# Edits to a minibinder against an ester cyclase

A lone tryptophan stood out in the binding site on this ester cyclase from Pseudomonadota. It shared a surface made mostly of β-strands with a phenylalanine, an arginine and several aliphatic and polar residues. Every structure and outcome here was computed, and no binding was measured.

Target sequence, possibly one domain of the protein: MSVNLSEIYRNYIACLNRQDWPNLGRFVDEDVHYNGAYVGLSGYRNMLAGDFLAIPDLRFDISLLICQPPHVASRLQFDCTPKGMLFGMPVNGRRVQFSENVFYEFRDARIRSVWSIIDKAAIAAQL

Starting binder: SLLDELVEKYLKQMPKPETKKQKLAIKLFVAVAKEIYEEGISDEEFKKKLKQLAIQFIDILRN

Folding the sequences together gives this model.
């Protein structure tokens, strides 16, 4: 059976939006790297769980998706209300909209590498 | 069009993509530029946003 990375990626995003941390390992490799640095599944889960604690209305919305195995590239849209600091910026309960452009490399149908670029300038301009 | 002119300009300034990841990054850059252009913002705002986007993608292409 061939693997459909588009379907896997959409299920991964749904897993994040459900905050289904016990099942994150179905989609993310034990030794995952983020922006060139090792974080591992535990570190990656803790980062994401922390994001939802800091931003209770956080939702990942896919606006563009390009799948070319073993890679996925996506653009994610955010419209949310961070309680305090976000990426070192004092958002402090303001509702902000911003985007992320993110690249993934998969191994064995799990995310092995993530390269993420967040439009921090858009956040700053709203403050 | 302004979109076509600026995309071509910035693609010429980017390193030539050699890996599958780098080629994918170029495809996403073009798709994102089109999405921003279709928002109907002013030409000045589009030029500013596309410059910021191009800088981000140049960093990806170097890695």
């Amino acid at each position: 059976m061939s693997v459909n990375l588009s379907e896997i990626y959409r299920n991964y995003i749904a897993c994040l939006n459900r905050q289904d941390w016990p099942n994150l390992g179905r989609f993310v490799d034990e030794d995952v790297h983020y922006n060139g640095a090792y974080v591992g599944l535990s570190g990656y889960r803790n980062m994401l769980a922390g994001d939802f604690l800091a931003i209770p209305d956080l939702r990942f919305d896919i606006s563009l998706l390009i799948c070319q195995p073993p890679h996925v590239a996506s653009r994610l849209q955010f419209d949310c209300t961070p309680k305090g600091m976000l990426f070192g910026m004092p958002v402090n309960g303001r509702r902000v909209q911003f985007s992320e452009n993110v690249f993934y490399e998969f191994r064995d149908a799990r995310i092995r590498s993530v390269w993420s670029i967040i439009d921090k300038a858009a956040i700053a301009a709203q403050l | 069009s302004l979109l076509d002119e600026l995309v071509e300009k910035y693609l010429k300034q980017m390193p030539k993509p050699e890996t599958k990841k780098q080629k994918l990054a170029i495809k996403l850059f073009v798709a994102v530029a089109k999405e921003i252009y279709e928002e109907g913002i002013s030409d000045e705002e589009f030029k500013k946003k596309l410059k910021q986007l191009a800088i981000q993608f140049i960093d990806i292409l170097r890695n």

In the starting model, binder helix 2 laid L24, A25, K27, L28 and V32 across the target's strands, and its E35 formed a salt bridge with target R75. Helix 3 added Q56, F57 and I60 around target N101, F103 and I117. Each mutant was made from the best design so far, called the incumbent, and compared with it.

## 1. Q56T

Q56T scored below the starting design, which remained the incumbent. Binder Q56 had rested against target I117, whereas the mutant could not be placed confidently. The shorter, β-branched threonine may have reached less well or suited helix 3 poorly.

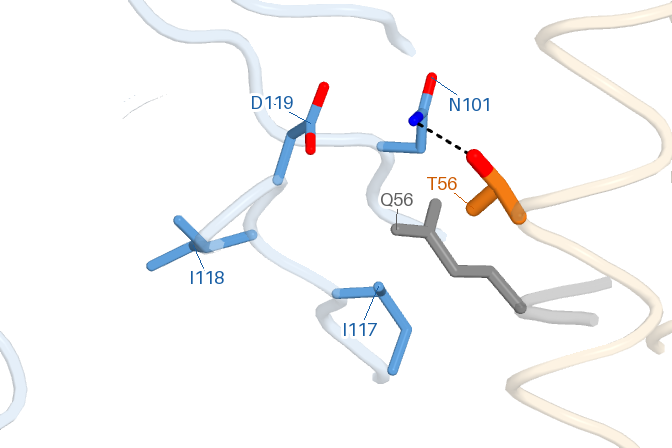
Q56T, with the old side chain in gray, the new one in orange and target N101, I117, I118 and D119 in blue. Here and below, any dashes link polar atoms that lie close in one sampled model; the text follows the consensus of the predictions, so the two can differ.

## 2. V32E

V32E scored far below the incumbent and was dropped. The valine on helix 2 had touched target L64 and R75, and the mutant had no reliable pose. Glutamate can pair with arginine, but partly burying its charge may have cost more than pairing returned.

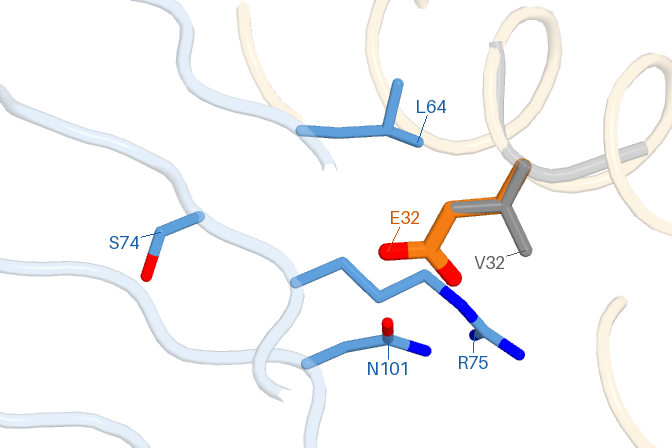
V32E laid onto the earlier design's pose, near target L64, S74, R75 and N101.

## 3. K21L+L28I+Q56L

K21L+L28I+Q56L scored far below the incumbent, and none of its edits was kept. Binder K21 had grazed target H71 and W115, L28 had sat among target L64, I66, A73, S74 and F103, and Q56 had met target I117. No dependable complex emerged. β-Branching at the crowded position 28 was a possible cause, though no edit was isolated.

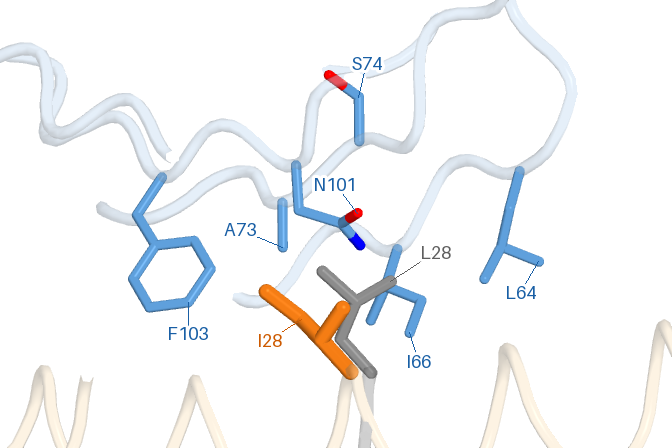
L28I among target L64, I66, A73, S74, N101 and F103.

## 4. L28F

L28F scored far above the incumbent and replaced it. The phenylalanine on helix 2 kept the leucine's contacts with target L64, I66, A73, S74 and F103 and extended to R75 and N101. Its broad ring probably covered this part of the sheet more completely.

Elsewhere, binder L24 reached target F103 and E35 gained a hydrogen bond to target S63. Binder K27 lost target Q68, and F57 lost target N101.

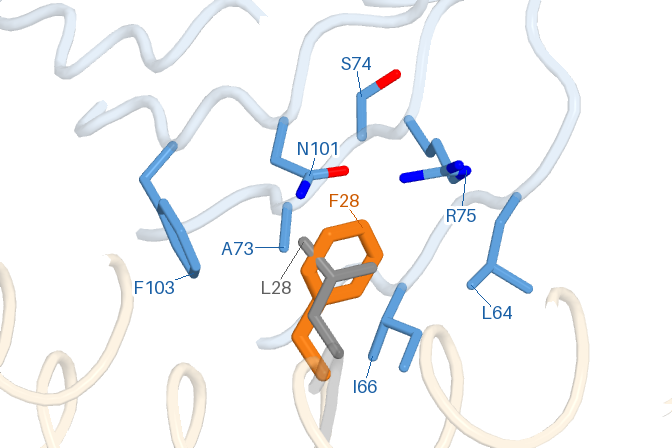
L28F with target L64, I66, A73, R75, N101 and F103.

## 5. Q52N

Q52N scored about level with the incumbent and was not kept. The glutamine on helix 3 had only brushed target A121, and the shorter asparagine found no consistent partner, so there was apparently little to lose.

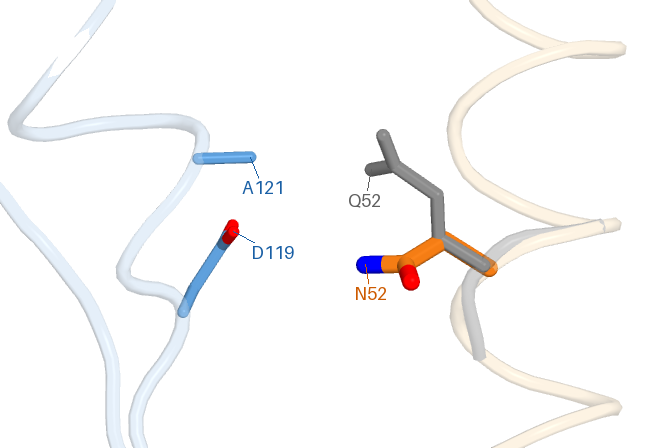
Q52N near target D119 and A121.

## 6. E35L+Q56K+I60V

With E35L+Q56K+I60V, the mutant scored far below the incumbent and was discarded. Binder E35 had bonded to target S63 and R75, which leucine cannot do. Q56K put a charge where the binder had met target I117, and I60V shortened a side chain lying on target F103 and I117. The resulting pose was uncertain, and any of these changes could have contributed.

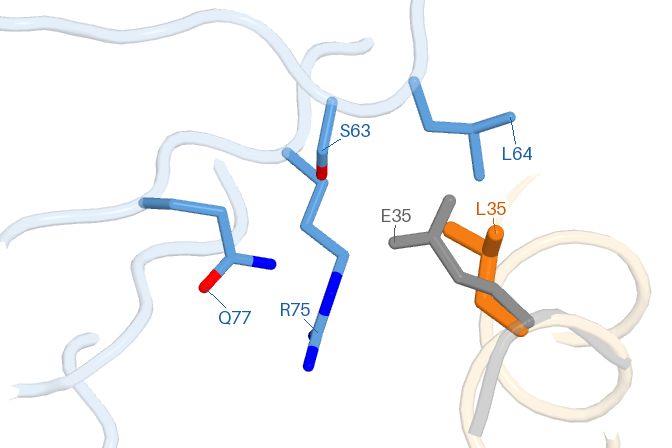
E35L laid onto the earlier design's pose, beside target S63, L64, R75 and Q77.

## 7. I60K

I60K scored far below the incumbent, so the isoleucine stayed. From helix 3 it had covered target F103 and I117. In a shifted pose, lysine lay along target W115 and I117 and hydrogen-bonded to the S116 backbone, while binder K21 lost target H71. The new bond probably could not repay the lost nonpolar contact with F103.

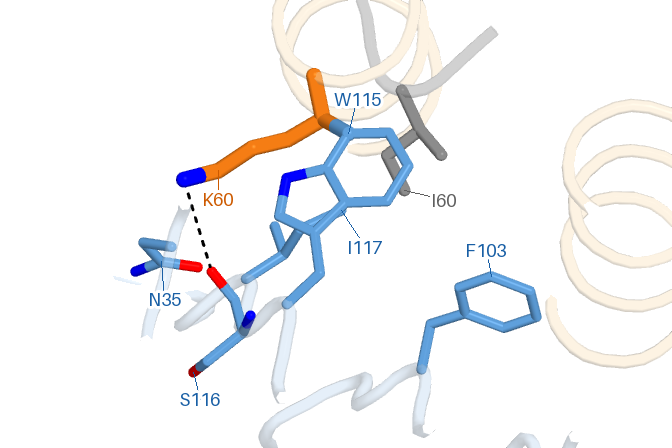
I60K with target F103, W115, S116 and I117.

## 8. I60F

I60F scored above the incumbent and was carried forward with L28F. The ring retained target F103 and I117 and added W115, suggesting that a large nonpolar side chain could bridge both target aromatics. Binder F57 regained target N101, while L24 lost target F103.

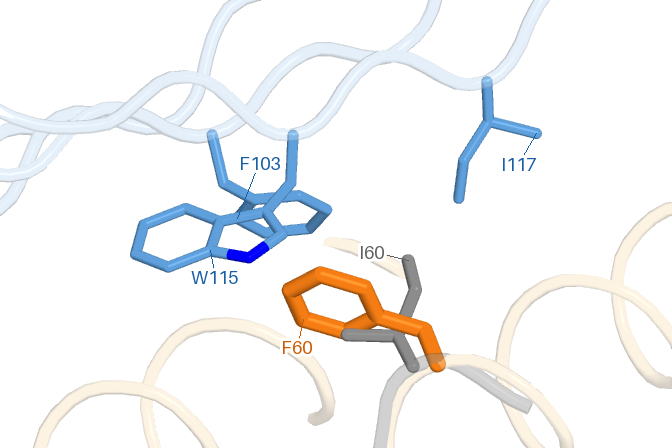
I60F beside target F103, W115 and I117.

## 9. E35Q

E35Q scored roughly even with the incumbent and was set aside. The glutamate on helix 2 had hydrogen-bonded to target S63 and Q77 and paired with R75. Glutamine instead leaned on S63, bonding to its side chain and backbone. Binder L24 regained target F103, Q56 bonded to target D119, and K27 lost target I66. The salt bridge appeared replaceable by neutral polar contacts.

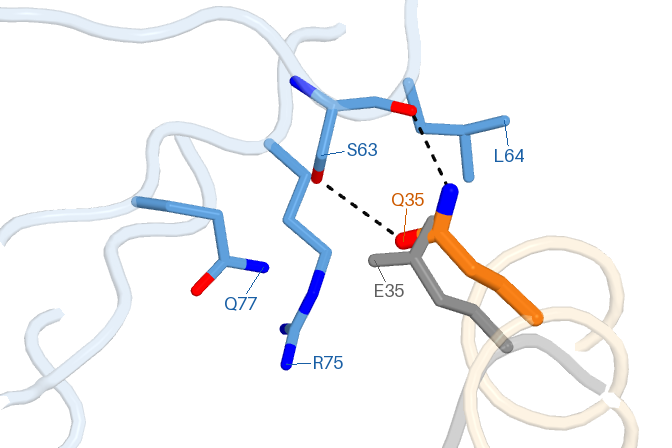
E35Q with target S63, L64, R75 and Q77.

## 10. F57Q

The F57Q mutant scored below the incumbent and went no further. The phenylalanine on helix 3 had pressed against target N101 and F103, whereas glutamine scarcely reached F103. Losing the ring's packing surface was the likely cost.

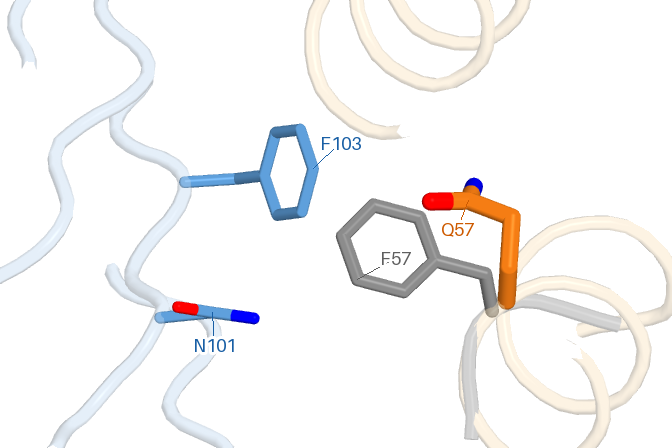
F57Q near target N101 and F103.

## 11. A25W+Q56V+F60I

A25W+Q56V+F60I scored far below the incumbent and was dropped. Binder A25 on helix 2 had touched target F103, Q56 had met target I117, and F60 had covered both along with target W115. The mutant had no trustworthy placement. F60I reversed a favorable edit, but crowding by the new tryptophan or β-branching at position 56 may also have mattered.

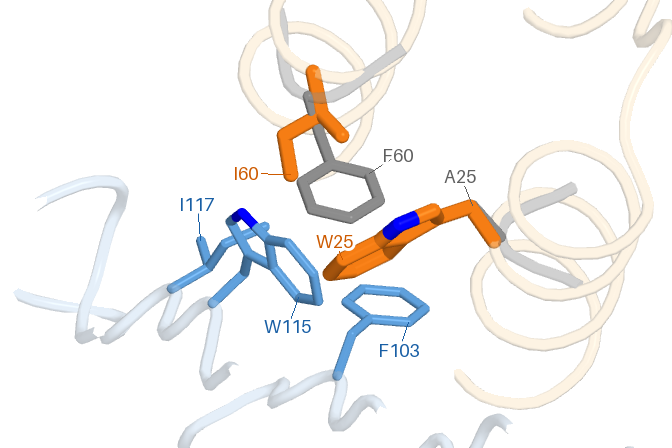
A25W and F60I laid onto the earlier design's pose, with target F103, W115 and I117.

## 12. K21I

K21I scored about the same as the incumbent, which stood. The lysine on helix 2 had lain against target H71 and W115. Isoleucine kept both and added F103, but the extra contact brought no evident advantage.

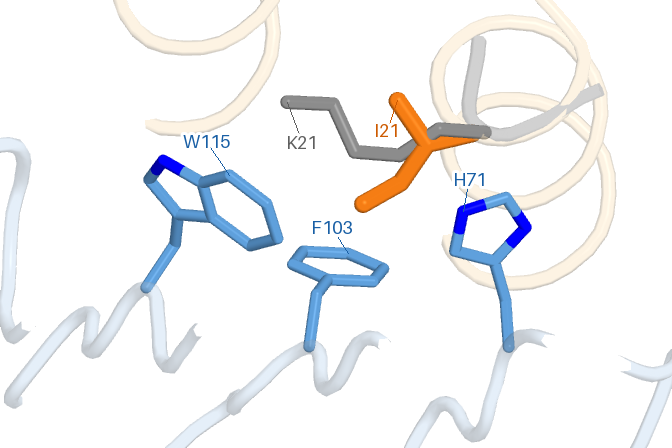
K21I beside target H71, F103 and W115.

## 13. V32D

With V32D, the mutant scored far below the incumbent, and valine was retained. It had rested on target R75, while aspartate left the pose unresolved. As with glutamate, a nearby arginine did not make an acid welcome, perhaps because the carboxylate would shed water without pairing well.

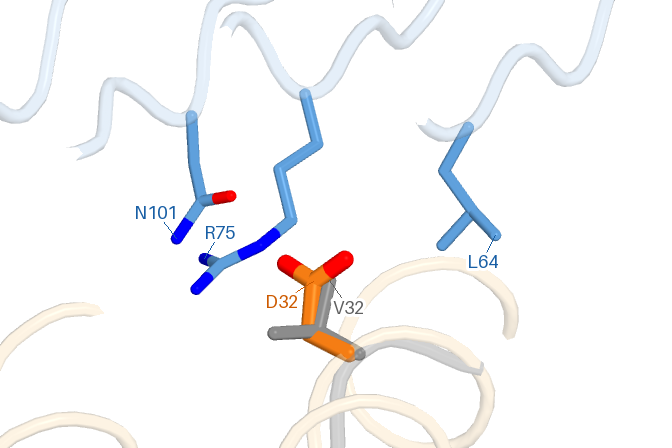
V32D laid onto the earlier design's pose, near target L64, R75 and N101.

## 14. K21L+E35Q+Q52N

K21L+E35Q+Q52N scored above the incumbent, and all three edits were carried forward. Binder L21 kept target H71 and W115 and added F103. Binder Q35 gave up the bond to target Q77, exchanged the R75 salt bridge for a hydrogen bond, and settled against S63, bonding to its backbone and side chain. Binder N52 hydrogen-bonded to target loop residue D119, where Q52 had only skimmed D119 and A121.

E35Q, Q52N and the similar K21I had each made little difference alone. Small benefits may have accumulated, but no single edit could be credited.

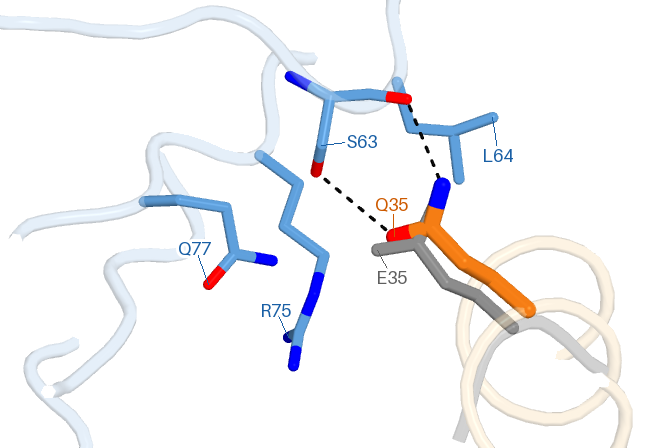
E35Q among target S63, L64, R75 and Q77.

## 15. L21F

L21F scored on a par with the incumbent, so leucine stayed. Both side chains met target H71, F103 and W115, and binder V32 picked up target L64. Leucine apparently supplied enough nonpolar surface for this aromatic patch.

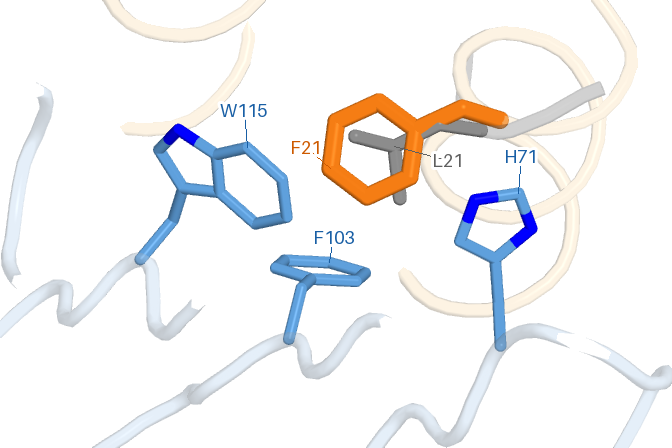
L21F with target H71, F103 and W115.

## 16. E18K+F28M+V32N

E18K+F28M+V32N scored about level with the incumbent and was not adopted. Binder loop position 18 had no lasting target contact before or after. M28 kept all the ring's partners except target N101. N32 replaced valine's packing on target R75 with hydrogen bonds to R75 and N101 and contact with L64. Binder L24, K27 and Q35 gained target F103, Q68 and L64, respectively.

Tolerance of a neutral amide suggested that charge had been the difficulty at position 32, although these edits may have offset one another.

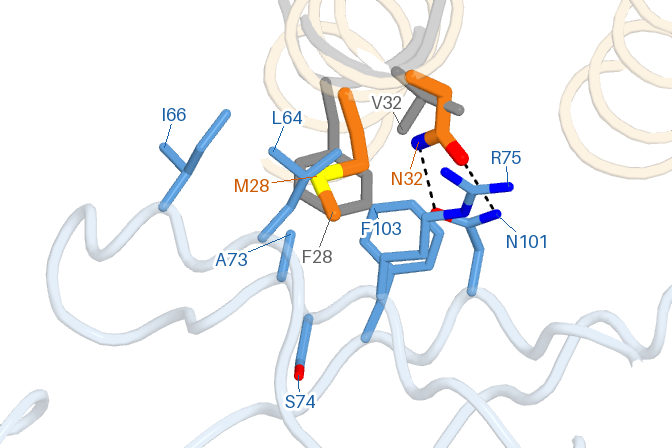
F28M and V32N with target L64, I66, A73, R75, N101 and F103.

## 17. F28A+I36V+F60Y

F28A+I36V+F60Y scored below the incumbent and was discarded. Binder A28 had only faint contact with target I66, A73 and F103 in place of the ring's broad coverage. Position 36 on helix 2 still grazed target R75, and Y60 preserved the contacts with target F103, W115 and I117. Binder L24 gained target V72 and Q35 gained target L64, while L21 lost target F103. The space left at position 28 was the likeliest cause, though F28A was not tested alone.

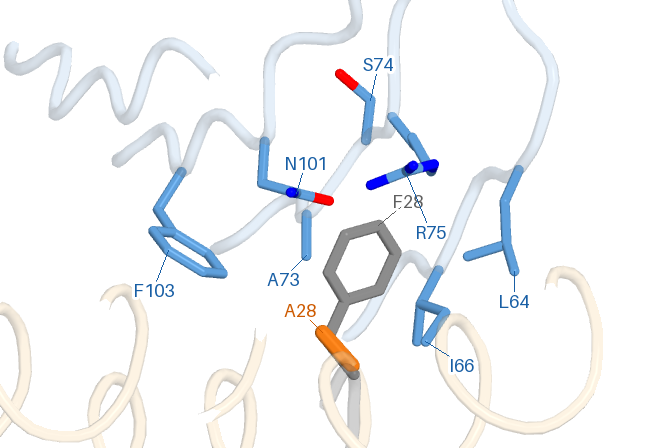
F28A among target L64, I66, A73, R75, N101 and F103.

## 18. L24I+K27E+F28L

The L24I+K27E+F28L mutant scored far below the incumbent, which was kept. On helix 2, L24 had covered target I66, Q68, H71 and A73, K27 had lightly touched target I66 and Q68, and F28 had spanned the strands. No convincing pose remained. F28L undid a large gain, but the alanine-containing mutant had fallen less, so L24I or K27E may have added to the loss.

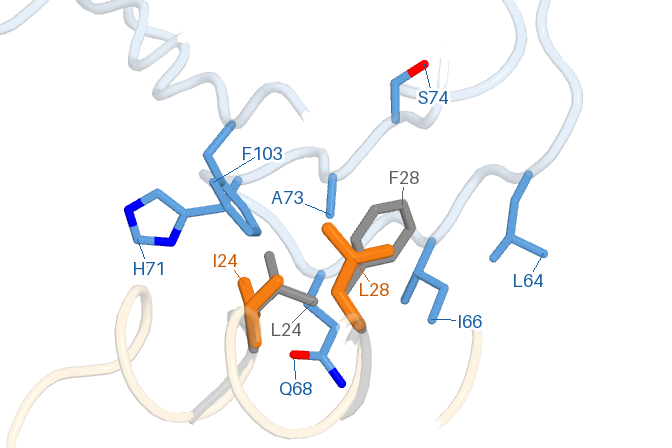
F28L and L24I laid onto the earlier design's pose, with target L64, I66, Q68, H71, A73 and F103.

## The final design and what the target favored

The best design in the series was mutant 14, carrying K21L+L28F+E35Q+Q52N+I60F. It scored far above the start, and its interface was predicted with confidence.

Final binder: SLLDELVEKYLKQMPKPETKLQKLAIKFFVAVAKQIYEEGISDEEFKKKLKNLAIQFIDFLRN

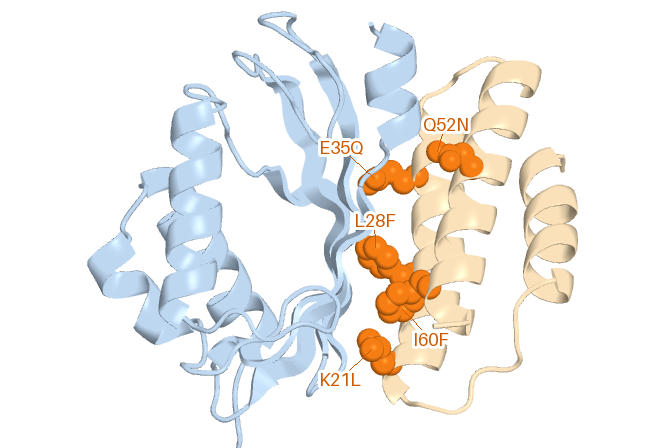
The final complex, with the target in pale blue, the binder in pale orange and side chains that differ from the start as orange spheres.

The predictions favored a nonpolar face built around target F103. Phenylalanine at binder position 28 gave the largest gain, although methionine was tolerated in one combination. Phenylalanine was also preferred at 57 and at 60, where it reached target W115. Binder L24, A25, V32 and Q56 completed the packing, while position 21 accepted several side chains with ample hydrocarbon surface. Amides at 35 and 52 supplied hydrogen bonds to target S63, R75 and D119, and were favored when combined with L21.

The predictions disfavored acids at binder position 32, threonine at 56, glutamine at 57 and lysine at 60. With less certainty, because these came only in combinations, they also argued against a small or β-branched residue at 28, a bulky one at 25, and one unable to hydrogen-bond at 35.